# Designing an antibody Fv against TfoX

The target is competence protein TfoX from an Acidobacteriota bacterium, possibly a single domain of it.

Target sequence: MASNEKLESLPNVGRVIAAKLRKIGIGSVSQFRERDPYEVFEQMRAEVDPDLCRCALASIVGAHYGVKWHKITAESAREYERRHPGFVWGKC

Starting heavy and light chains, each numbered sequentially: VH: EVQLVESGGGLIQPGGSLRLSCAASGLTHDFSFMSWVRQAPGKGLEWVSVIFHSGLTSYADSVKGRFTISRDNSKNTLYLQMNSLRAEDTAVYYCARDYRGILSWGQGTLVTVSS VL: DIQMTQSPSSLSASVGDRVTITCQASQDIRDDVNWYQQKPGKAPKLLIYDASVLKTGVPSRFSGSGSGTDFTFTISSLQPEDIATYYCQQDYSESITFGQGTRLEIK

Predicted complex (target, then binder):
């Protein structure tokens, strides 16, 4: 049942983010949920849009865990920095 | 359908310690973004702590340094280790799971801190 | 962080009355407000989320409105079973804070 839902049914995910997810081969909610959201964001930056910021990260992480992105922006940014020492965020 | 059951409450003297547990069942998604909320007798609801999917944590100032939230994802169980307990910590403690802005609540467990 | 100031602290009304409770946030939180009903000895029960969306199974006499900083909760026609304490709760930040509560009694 969940595998038939469109990406836009995920929290935080609108048309723009859904289109970018499709460009890296993620076309369904089921495919999205199988992936580590931090790795998904990294792939989106590498292959689609290198200017994605901490708010976009929070949107992807929140979509995975069912959490509004505002609630986790700082926490998800710190986790990404922990995984990528020396990484510097661009402006939103 | 999510069910949350708290346990571990009881009577303890000031300065003592207790560990609360919250067992979760009926989850359709990852066991993440869990909180503790407490309510002193006859008083309002007070947020205590949250644990994120990453394992990072945040605490209310009133408990910082004394309480530790943790979880075991393999058991779908949330914990609250409470040290250096004070009379003002007397409350019913609820665990709560946030999914899409909607909280699911347990029934609570009573902690009484008294001489 | 975000303070939720709820009023009144207590309220007495008759069956059939329209009841209004307000909540003010210390900053703009968009529509990220939930409203709970709590009866003695029970966990809080969600009635309204995202300021105005009625949770499935909740009677239509309950409603909510507002955005930004000012929020209103209404019971259009008070029923005896609505005796409870009501709380607003902000859902904008990680520290989910509550209003002080409104104790509702029937005359």
């Amino acid at each position: 049942m969940a595998s038939n839902e469109k990406l836009e049914s995920l929290p935080n995910v609108g048309r723009v983010i859904a289109a970018k997810l499709r460009k890296i081969g993620i076309g369904s909610v089921s495919q999205f949920r199988e992936r580590d959201p931090y790795e998904v964001f990294e792939q989106m930056r590498a292959e689609v849009d290198p200017d994605l910021c901490r708010c976009a990260l929070a949107s992807i992480v929140g979509a995975h865990y069912g959490v509004k992105w505002h609630k986790i922006t700082a926490e998800s940014a710190r986790e990404y920095e922990r995984r990528h020492p020396g990484f510097v965020w661009g402006k939103c | 359908e999510v069910q949350l059951v708290e346990s571990g409450g009881g009577l303890i003297q000031p300065g003592g310690s207790l560990r609360l547990s919250c067992a979760a069942s009926g989850l359709t998604h990852d066991f993440s973004f869990m909180s503790w909320v407490r309510q002193a007798p006859g008083k309002g609801l007070e947020w205590v702590s949250v644990i994120f999917h990453s394992g990072l944590t945040s605490y209310a100032d009133s408990v910082k340094g004394r309480f530790t939230i943790s979880r075991d994802n393999s058991k779908n169980t949330l914990y609250l280790q409470m040290n250096s307990l004070r009379a003002e910590d007397t409350a019913v403690y609820y665990c709560a799971r946030d999914y899409r802005g909607i909280l699911s609540w347990g029934q609570g467990t009573l902690v009484t801190v008294s001489s | 962080d975000i303070q939720m100031t709820q009023s009144p602290s207590s309220l007495s009304a008759s069956v059939g009355d329209r009841v209004t409770i307000t909540c003010q946030a210390s900053q703009d939180i968009r529509d990220d407000v939930n409203w709970y009903q709590q009866k003695p000895g029970k966990a809080p029960k969600l009635l309204i989320y995202d300021a105005s969306v009625l949770k499935t199974g909740v009677p239509s006499r309950f409603s909510g409105s507002g955005s930004g900083t000012d929020f209103t909760f209404t019971i259009s026609s008070l029923q005896p079973e609505d005796i409870a304490t009501y709380y607003c709760q902000q859902d904008y930040s990680e520290s989910i804070t509550f209003g002080q509560g409104t104790r509702l009694e029937i005359k």

All structures here are models, and their effects on binding are computed estimates that no experiment has tested.

## Heavy Ser54→Thr and Leu56→His

Q: Heavy Ser54 hydrogen-bonds to target Glu75, and heavy Leu56 rests against that same glutamate. What happens with Ser54→Thr and Leu56→His?

A: Predicted affinity is much higher, making this mutant the incumbent. Thr54 keeps the hydrogen bond and adds packing against target Glu75 and Glu79, while His56 still touches Glu75. Threonine's extra methyl plausibly helps, though neither mutation is tried alone.

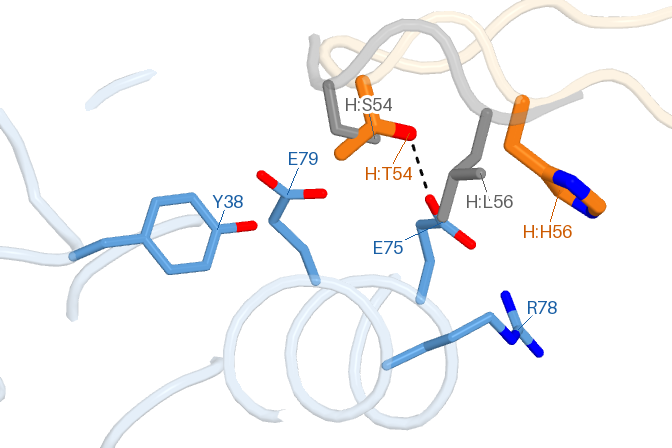
Heavy Ser54→Thr and Leu56→His near target Glu75 and Glu79, with old side chains gray, new ones orange and target residues blue. Throughout, dashed lines are the polar contacts of just the one model drawn; the text goes by what most predictions agree on, which may be fewer bonds.

## Heavy Asp30→His, Phe33→Tyr and His53→Phe

Q: Heavy Asp30 touches target Tyr65, heavy Phe33 meets Val67 and Ile72, and heavy His53 hydrogen-bonds to Tyr38 while contacting Val61 and Tyr65. How do Asp30→His, Phe33→Tyr and His53→Phe fare?

A: The calculation strongly disfavors them. His30 has no steady contact, and Tyr33 trades target Ile72 for Lys71. Phe53 adds contact with Ile72 but cannot hydrogen-bond to Tyr38, one possible cause.

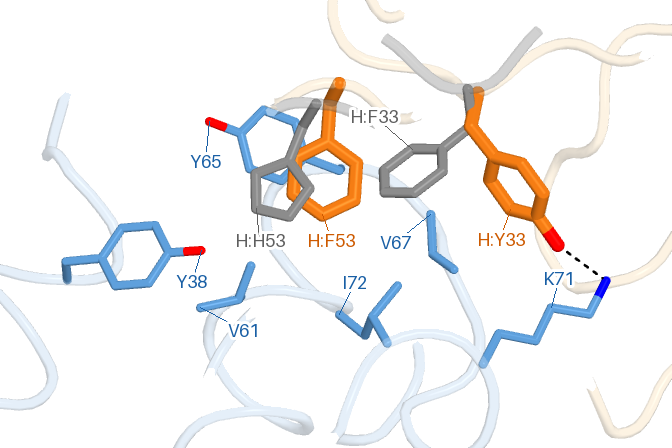
Heavy His53→Phe and Phe33→Tyr among target Tyr38, Tyr65, Val67 and Ile72.

## Heavy Phe33→Leu

Q: What about Phe33→Leu alone, where the heavy-chain ring lies against target Val67 and Ile72?

A: It is favored by the calculation and carried forward. Leu33 retains only Val67, but heavy His53 shifts from target Val61 to Ile72. Heavy Asp30 gains a hydrogen bond to target His64, and heavy Arg100 one to the Ser9 backbone. The smaller side chain may let the loops settle better.

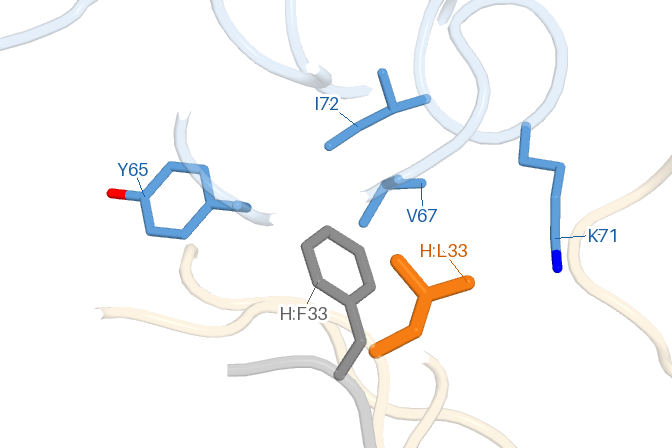
Heavy Phe33→Leu beside target Val67 and Ile72.

## Heavy Arg100→Asn and light Tyr92→Asn

Q: Heavy Arg100 touches target Pro11, hydrogen-bonds to the Ser9 and Gly66 backbones, and sits near the like-charged Arg33. Light Tyr92 packs against target His70 and bonds to it through its backbone. What if both become asparagine?

A: Predicted affinity is essentially unchanged, so the incumbent stays. Asn100 keeps the Pro11 and Gly66 contacts, while Asn92 only grazes target His70 and Lys71. Relief from charge repulsion may offset the lost bonds.

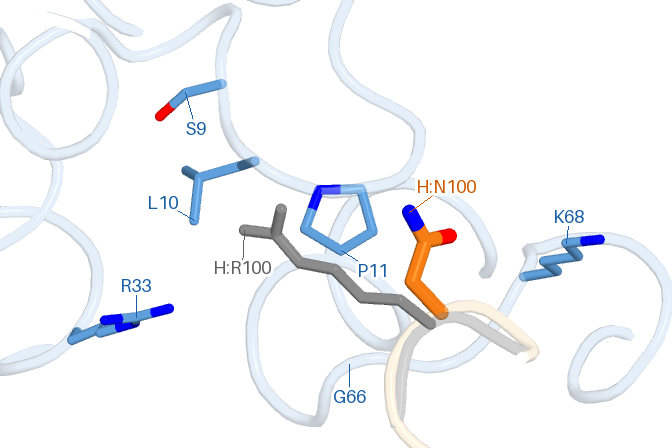
Heavy Arg100→Asn near target Ser9, Pro11, Arg33 and Gly66.

## Heavy Phe52→Lys and light Asp91→Ser

Q: Heavy Phe52 covers target Ile72 and Glu75, and light Asp91 forms salt bridges with target Lys68 and Lys71. What do Phe52→Lys and Asp91→Ser do?

A: They lower predicted affinity sharply. Lys52 pairs with Glu75 but leaves Ile72, and Ser91 hydrogen-bonds only to Lys71. One new salt bridge apparently cannot replace the lost pair and the hydrophobic contact.

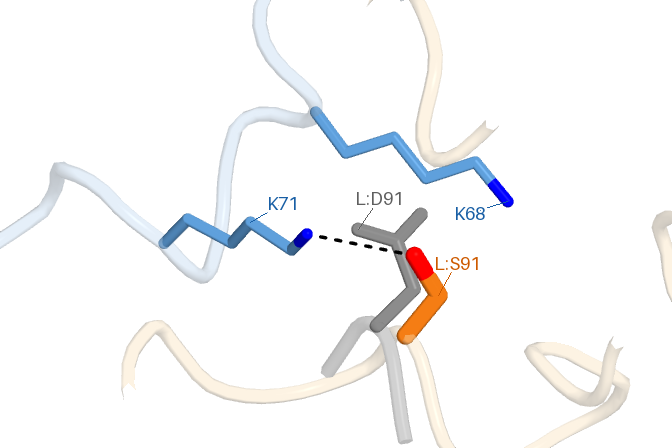
Light Asp91→Ser beside target Lys68 and Lys71.

## Heavy Asp30→Pro, Thr54→Arg and Asp98→Tyr

Q: Heavy Asp30 contacts target His64 and Tyr65, heavy Thr54 meets Glu75 and Glu79, and heavy Asp98 pairs with Lys71. How does a mutant with Asp30→Pro, Thr54→Arg and Asp98→Tyr compare?

A: It is heavily disfavored, and the model cannot place it reliably on the target. Losing the charge at heavy 98 could matter, but no contacts are available to assign a cause.

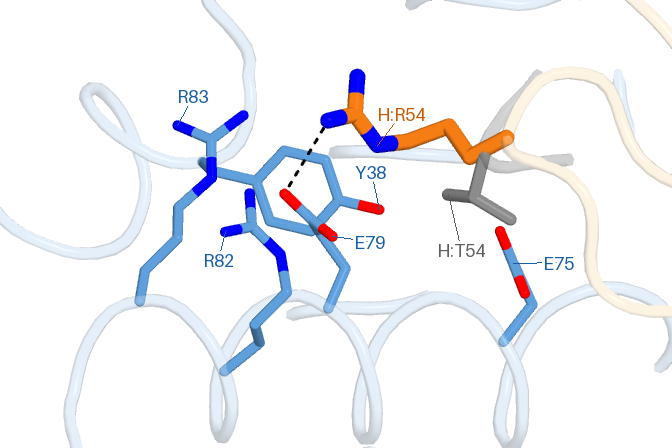
Heavy Thr54→Arg with target Glu75, Glu79 and Arg82.

## Heavy Phe31→Pro and Ser32→Asn, light Asp32→Tyr

Q: Heavy Phe31 brushes target Tyr65, and heavy Ser32 packs against it. Light Asp32 forms a salt bridge with target Lys68 and a hydrogen bond with His70. What follows from heavy Phe31→Pro and Ser32→Asn plus light Asp32→Tyr?

A: Predicted affinity is lower. Pro31 remains marginal, and heavy Asn32 adds target Val67. Light Tyr32 touches Lys68 and His70 without either polar bond, which may account for the drop.

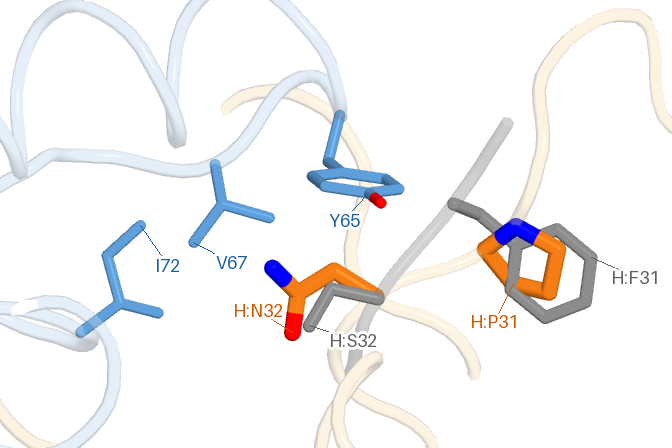
Heavy Ser32→Asn and Phe31→Pro near target Tyr65 and Val67.

## Heavy Tyr99→Met and light Asp32→Ser

Q: Heavy Tyr99 hydrogen-bonds to target Arg33 and rests on Gly66, while light Asp32 engages target Lys68 and His70. Where do Tyr99→Met and Asp32→Ser lead?

A: The calculation disfavors the pair. Met99 scarcely reaches Gly66, and light Ser32 keeps the His70 bond but not the salt bridge. Both replacements of light Asp32 remove its charge and accompany a decline, although neither is isolated.

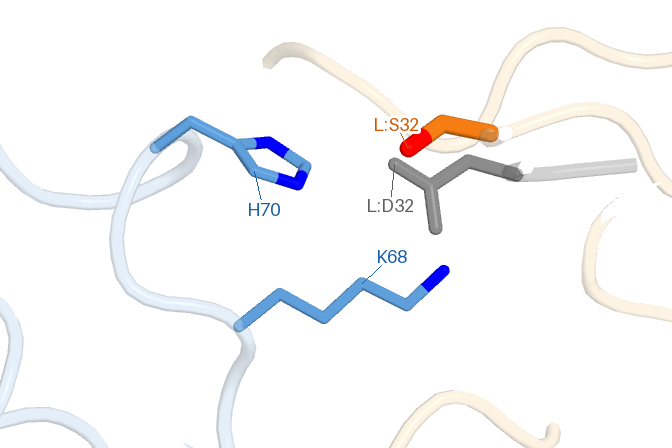
Light Asp32→Ser beside target Lys68 and His70.

## Heavy Phe31→Asn and His56→Gly, light Val33→Leu

Q: Heavy Phe31 skims target Tyr65, heavy His56 leans on target Glu75, and light Val33 has no steady target contact. What comes of Phe31→Asn, His56→Gly and Val33→Leu?

A: Predicted affinity is higher, and all three join the incumbent. Asn31 packs against Tyr65, Gly56 hardly touches Glu75, and light Leu33 stays off the target. Heavy His53 regains target Val61, while heavy Asp30 loses its His64 bond. These mixed changes do not clearly explain the gain.

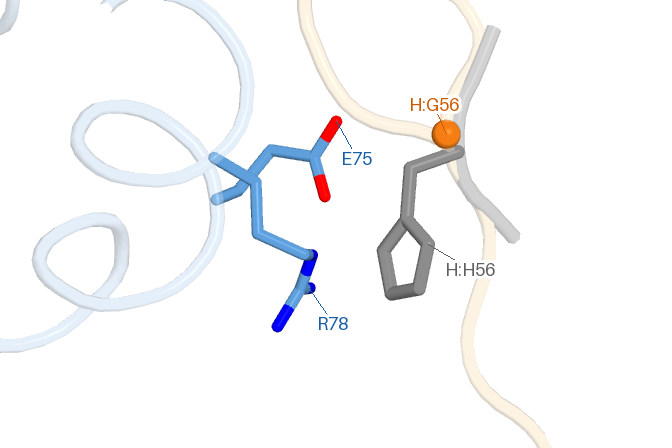
Heavy His56→Gly near target Glu75 and Arg78.

## Heavy Gly101→Ser and light Tyr92→Asn

Q: Heavy Gly101 grazes target Lys68, and light Tyr92 lies against target His70 with a backbone hydrogen bond. How does Gly101→Ser combine with Tyr92→Asn?

A: This mutant is favored and becomes the incumbent. Ser101 remains peripheral, Asn92 both touches and hydrogen-bonds to His70, and heavy Tyr99 gains target Tyr65. Asn92 appeared earlier in a mutant with no net gain, so any benefit may depend on its surroundings or come from Ser101.

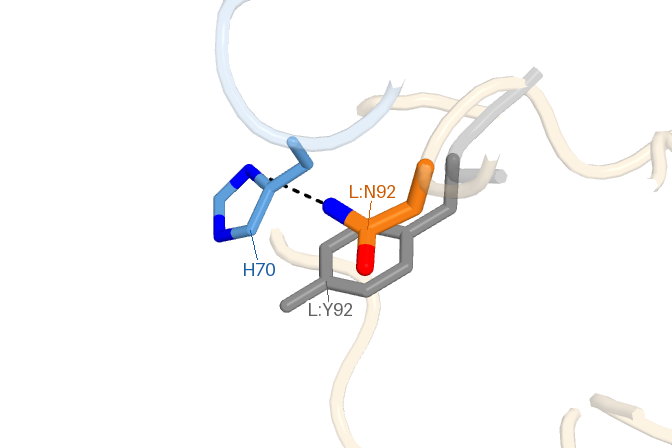
Light Tyr92→Asn beside target His70.

## Heavy Asn31→Asp, Gly56→Leu and Tyr99→Arg

Q: Heavy Asn31 and Gly56 now only brush target Tyr65 and Glu75 respectively, and heavy Tyr99 covers Tyr65 and Gly66. What is the effect of Asn31→Asp, Gly56→Leu and Tyr99→Arg?

A: Predicted affinity falls steeply, and no dependable pose emerges. Arg99 might be repelled by target Arg33, but without contacts that is conjecture.

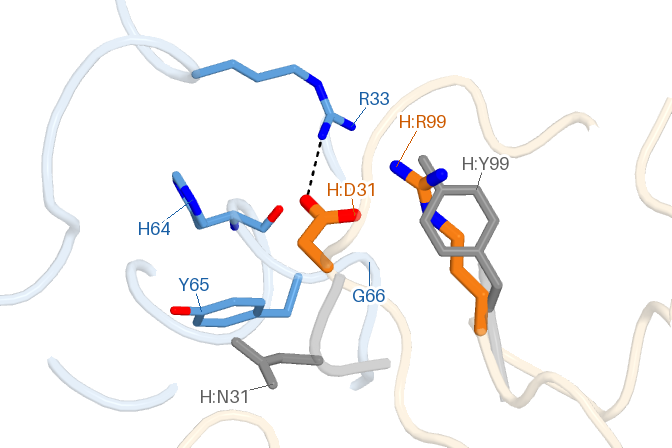
Heavy Tyr99→Arg and Asn31→Asp near target Arg33, Tyr65 and Gly66.

## Heavy Leu103→Thr and light Asp91→Thr

Q: Heavy Leu103 makes no lasting target contact, whereas light Asp91 bridges target Lys68 and Lys71. What happens when both become threonine?

A: The calculation disfavors this by a wide margin. Thr103 stays off the target, and Thr91 just grazes Lys71. Light Asp31 picks up a salt bridge to Lys68, apparently too little compensation.

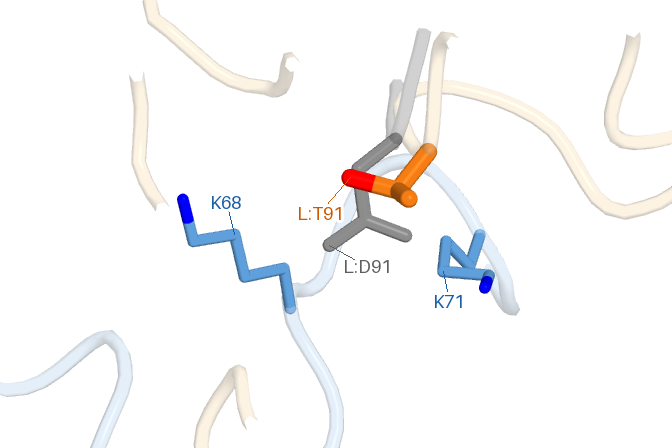
Light Asp91→Thr near target Lys68 and Lys71.

## Light Asp50→Tyr and Asp91→Trp

Q: Light Asp50 pairs with target Lys68, and light Asp91 with both Lys68 and Lys71. How do the aromatic mutations Asp50→Tyr and Asp91→Trp perform?

A: Predicted affinity is far lower. Tyr50 lies against Lys68 and Trp91 against Lys71. Rings can cover a lysine's hydrocarbon stem but cannot neutralize its charge, which probably matters more here.

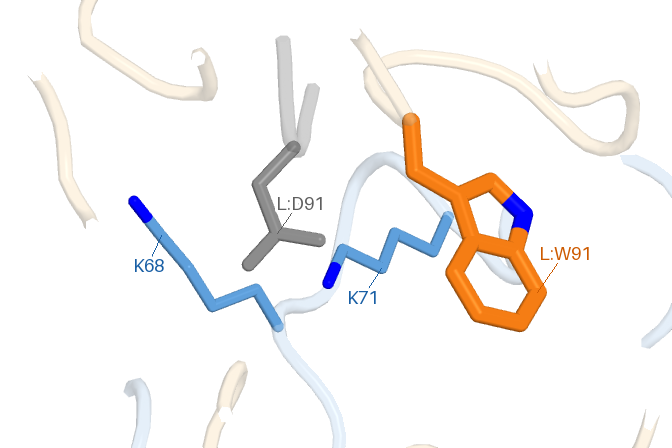
Light Asp91→Trp near target Lys68 and Lys71.

## Light Asp91→Thr

Q: What does light Asp91→Thr do by itself, at the residue that bridges target Lys68 and Lys71?

A: It is strongly disfavored. Thr91 makes only glancing contact with target His70 and Lys71, and light Asp31 again takes up Lys68. This mutation alone suffices for a large predicted loss, most likely because both of its salt bridges disappear.

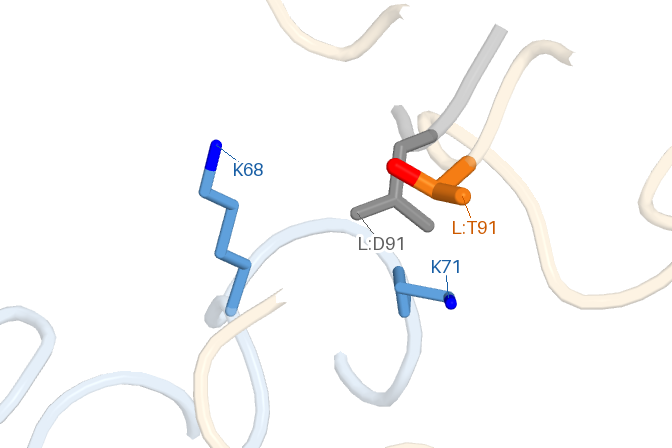
Light Asp91→Thr with target Lys68 and Lys71.

## Heavy His53→Phe and light Asp91→Met

Q: Heavy His53 hydrogen-bonds to target Tyr38 and touches Val61 and Tyr65, while light Asp91 holds the two target lysines. What about His53→Phe with Asp91→Met?

A: A large drop in predicted affinity results. Phe53 adds target Val67 and Ile72 but loses Tyr38, heavy Thr54 lets go of Glu75, and Met91 scarcely meets Lys71. Losing Asp91 could explain the result, leaving the share of Phe53 uncertain.

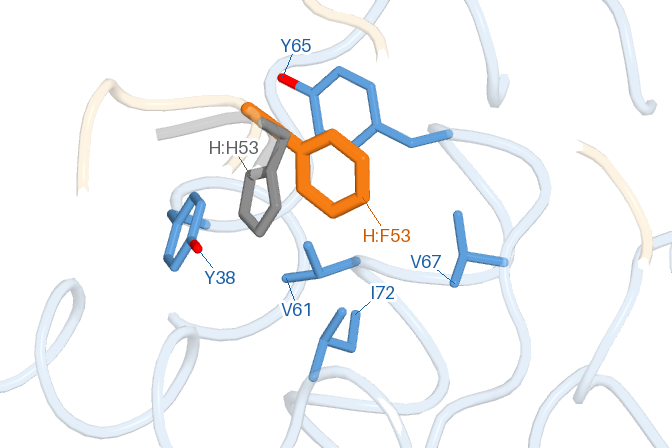
Heavy His53→Phe among target Tyr38, Val61, Tyr65 and Ile72.

## Heavy Asp30→Glu and Tyr99→Asn

Q: Heavy Asp30 only skims target Tyr65, and heavy Tyr99 rests on Tyr65 and Gly66. How do Asp30→Glu and Tyr99→Asn turn out?

A: The calculation strongly disfavors them, and the pose shifts. Glu30 stays marginal, and Asn99 hydrogen-bonds to the Gly66 backbone. Heavy Leu33, Phe52 and Asp98 lose target Val67, Ile72 and Lys71 respectively, suggesting that the tyrosine ring helps seat the antibody.

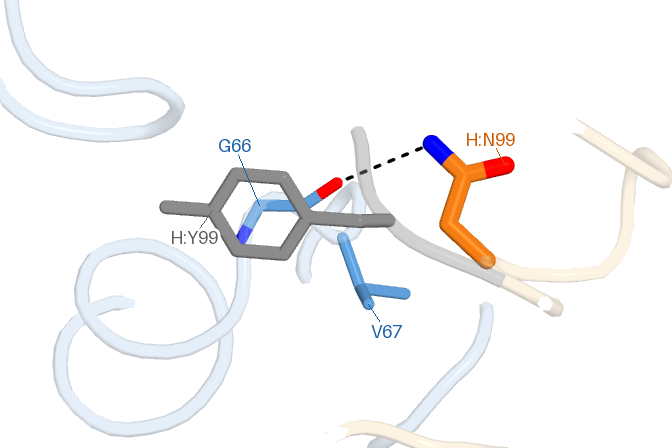
Heavy Tyr99→Asn near target Gly66 and Val67, with the old binder laid onto the new pose.

## The final design

The best design is the incumbent carrying heavy Asn31, Leu33, Thr54, Gly56 and Ser101 with light Leu33 and Asn92. Its interface is modeled with confidence, and its predicted affinity is much higher than at the start.

Final sequences: VH: EVQLVESGGGLIQPGGSLRLSCAASGLTHDNSLMSWVRQAPGKGLEWVSVIFHTGGTSYADSVKGRFTISRDNSKNTLYLQMNSLRAEDTAVYYCARDYRSILSWGQGTLVTVSS VL: DIQMTQSPSSLSASVGDRVTITCQASQDIRDDLNWYQQKPGKAPKLLIYDASVLKTGVPSRFSGSGSGTDFTFTISSLQPEDIATYYCQQDNSESITFGQGTRLEIK

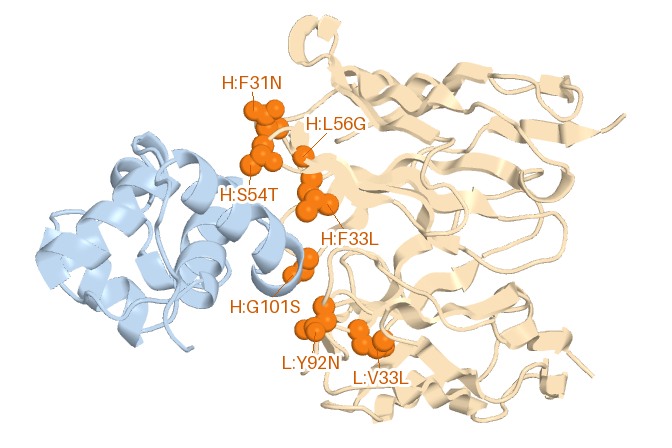
The final complex, with the target pale blue, the binder pale orange and side chains that differ from the start as orange spheres.

## What this target wants from a binder

The predictions favor aspartates around target Lys68 and Lys71. Light Asp91 reaches both and has the firmest evidence. Light Asp32 and Asp50 also pair with Lys68, and heavy Asp98 with Lys71, though these are only changed alongside other mutations.

Against target Val67, the calculation prefers leucine to phenylalanine at heavy 33. The favored designs also keep heavy Phe52 over target Ile72, heavy His53 bonded to Tyr38, and heavy Tyr99 on Tyr65 and Gly66. Small polar side chains appear to suit heavy 54, where threonine meets target Glu75 and Glu79, and light 92, where asparagine meets His70.

The predictions argue against neutralizing the acidic cluster, even with large side chains that add packing. Every mutant replacing heavy His53 or Tyr99 is also disfavored, although always with other mutations present.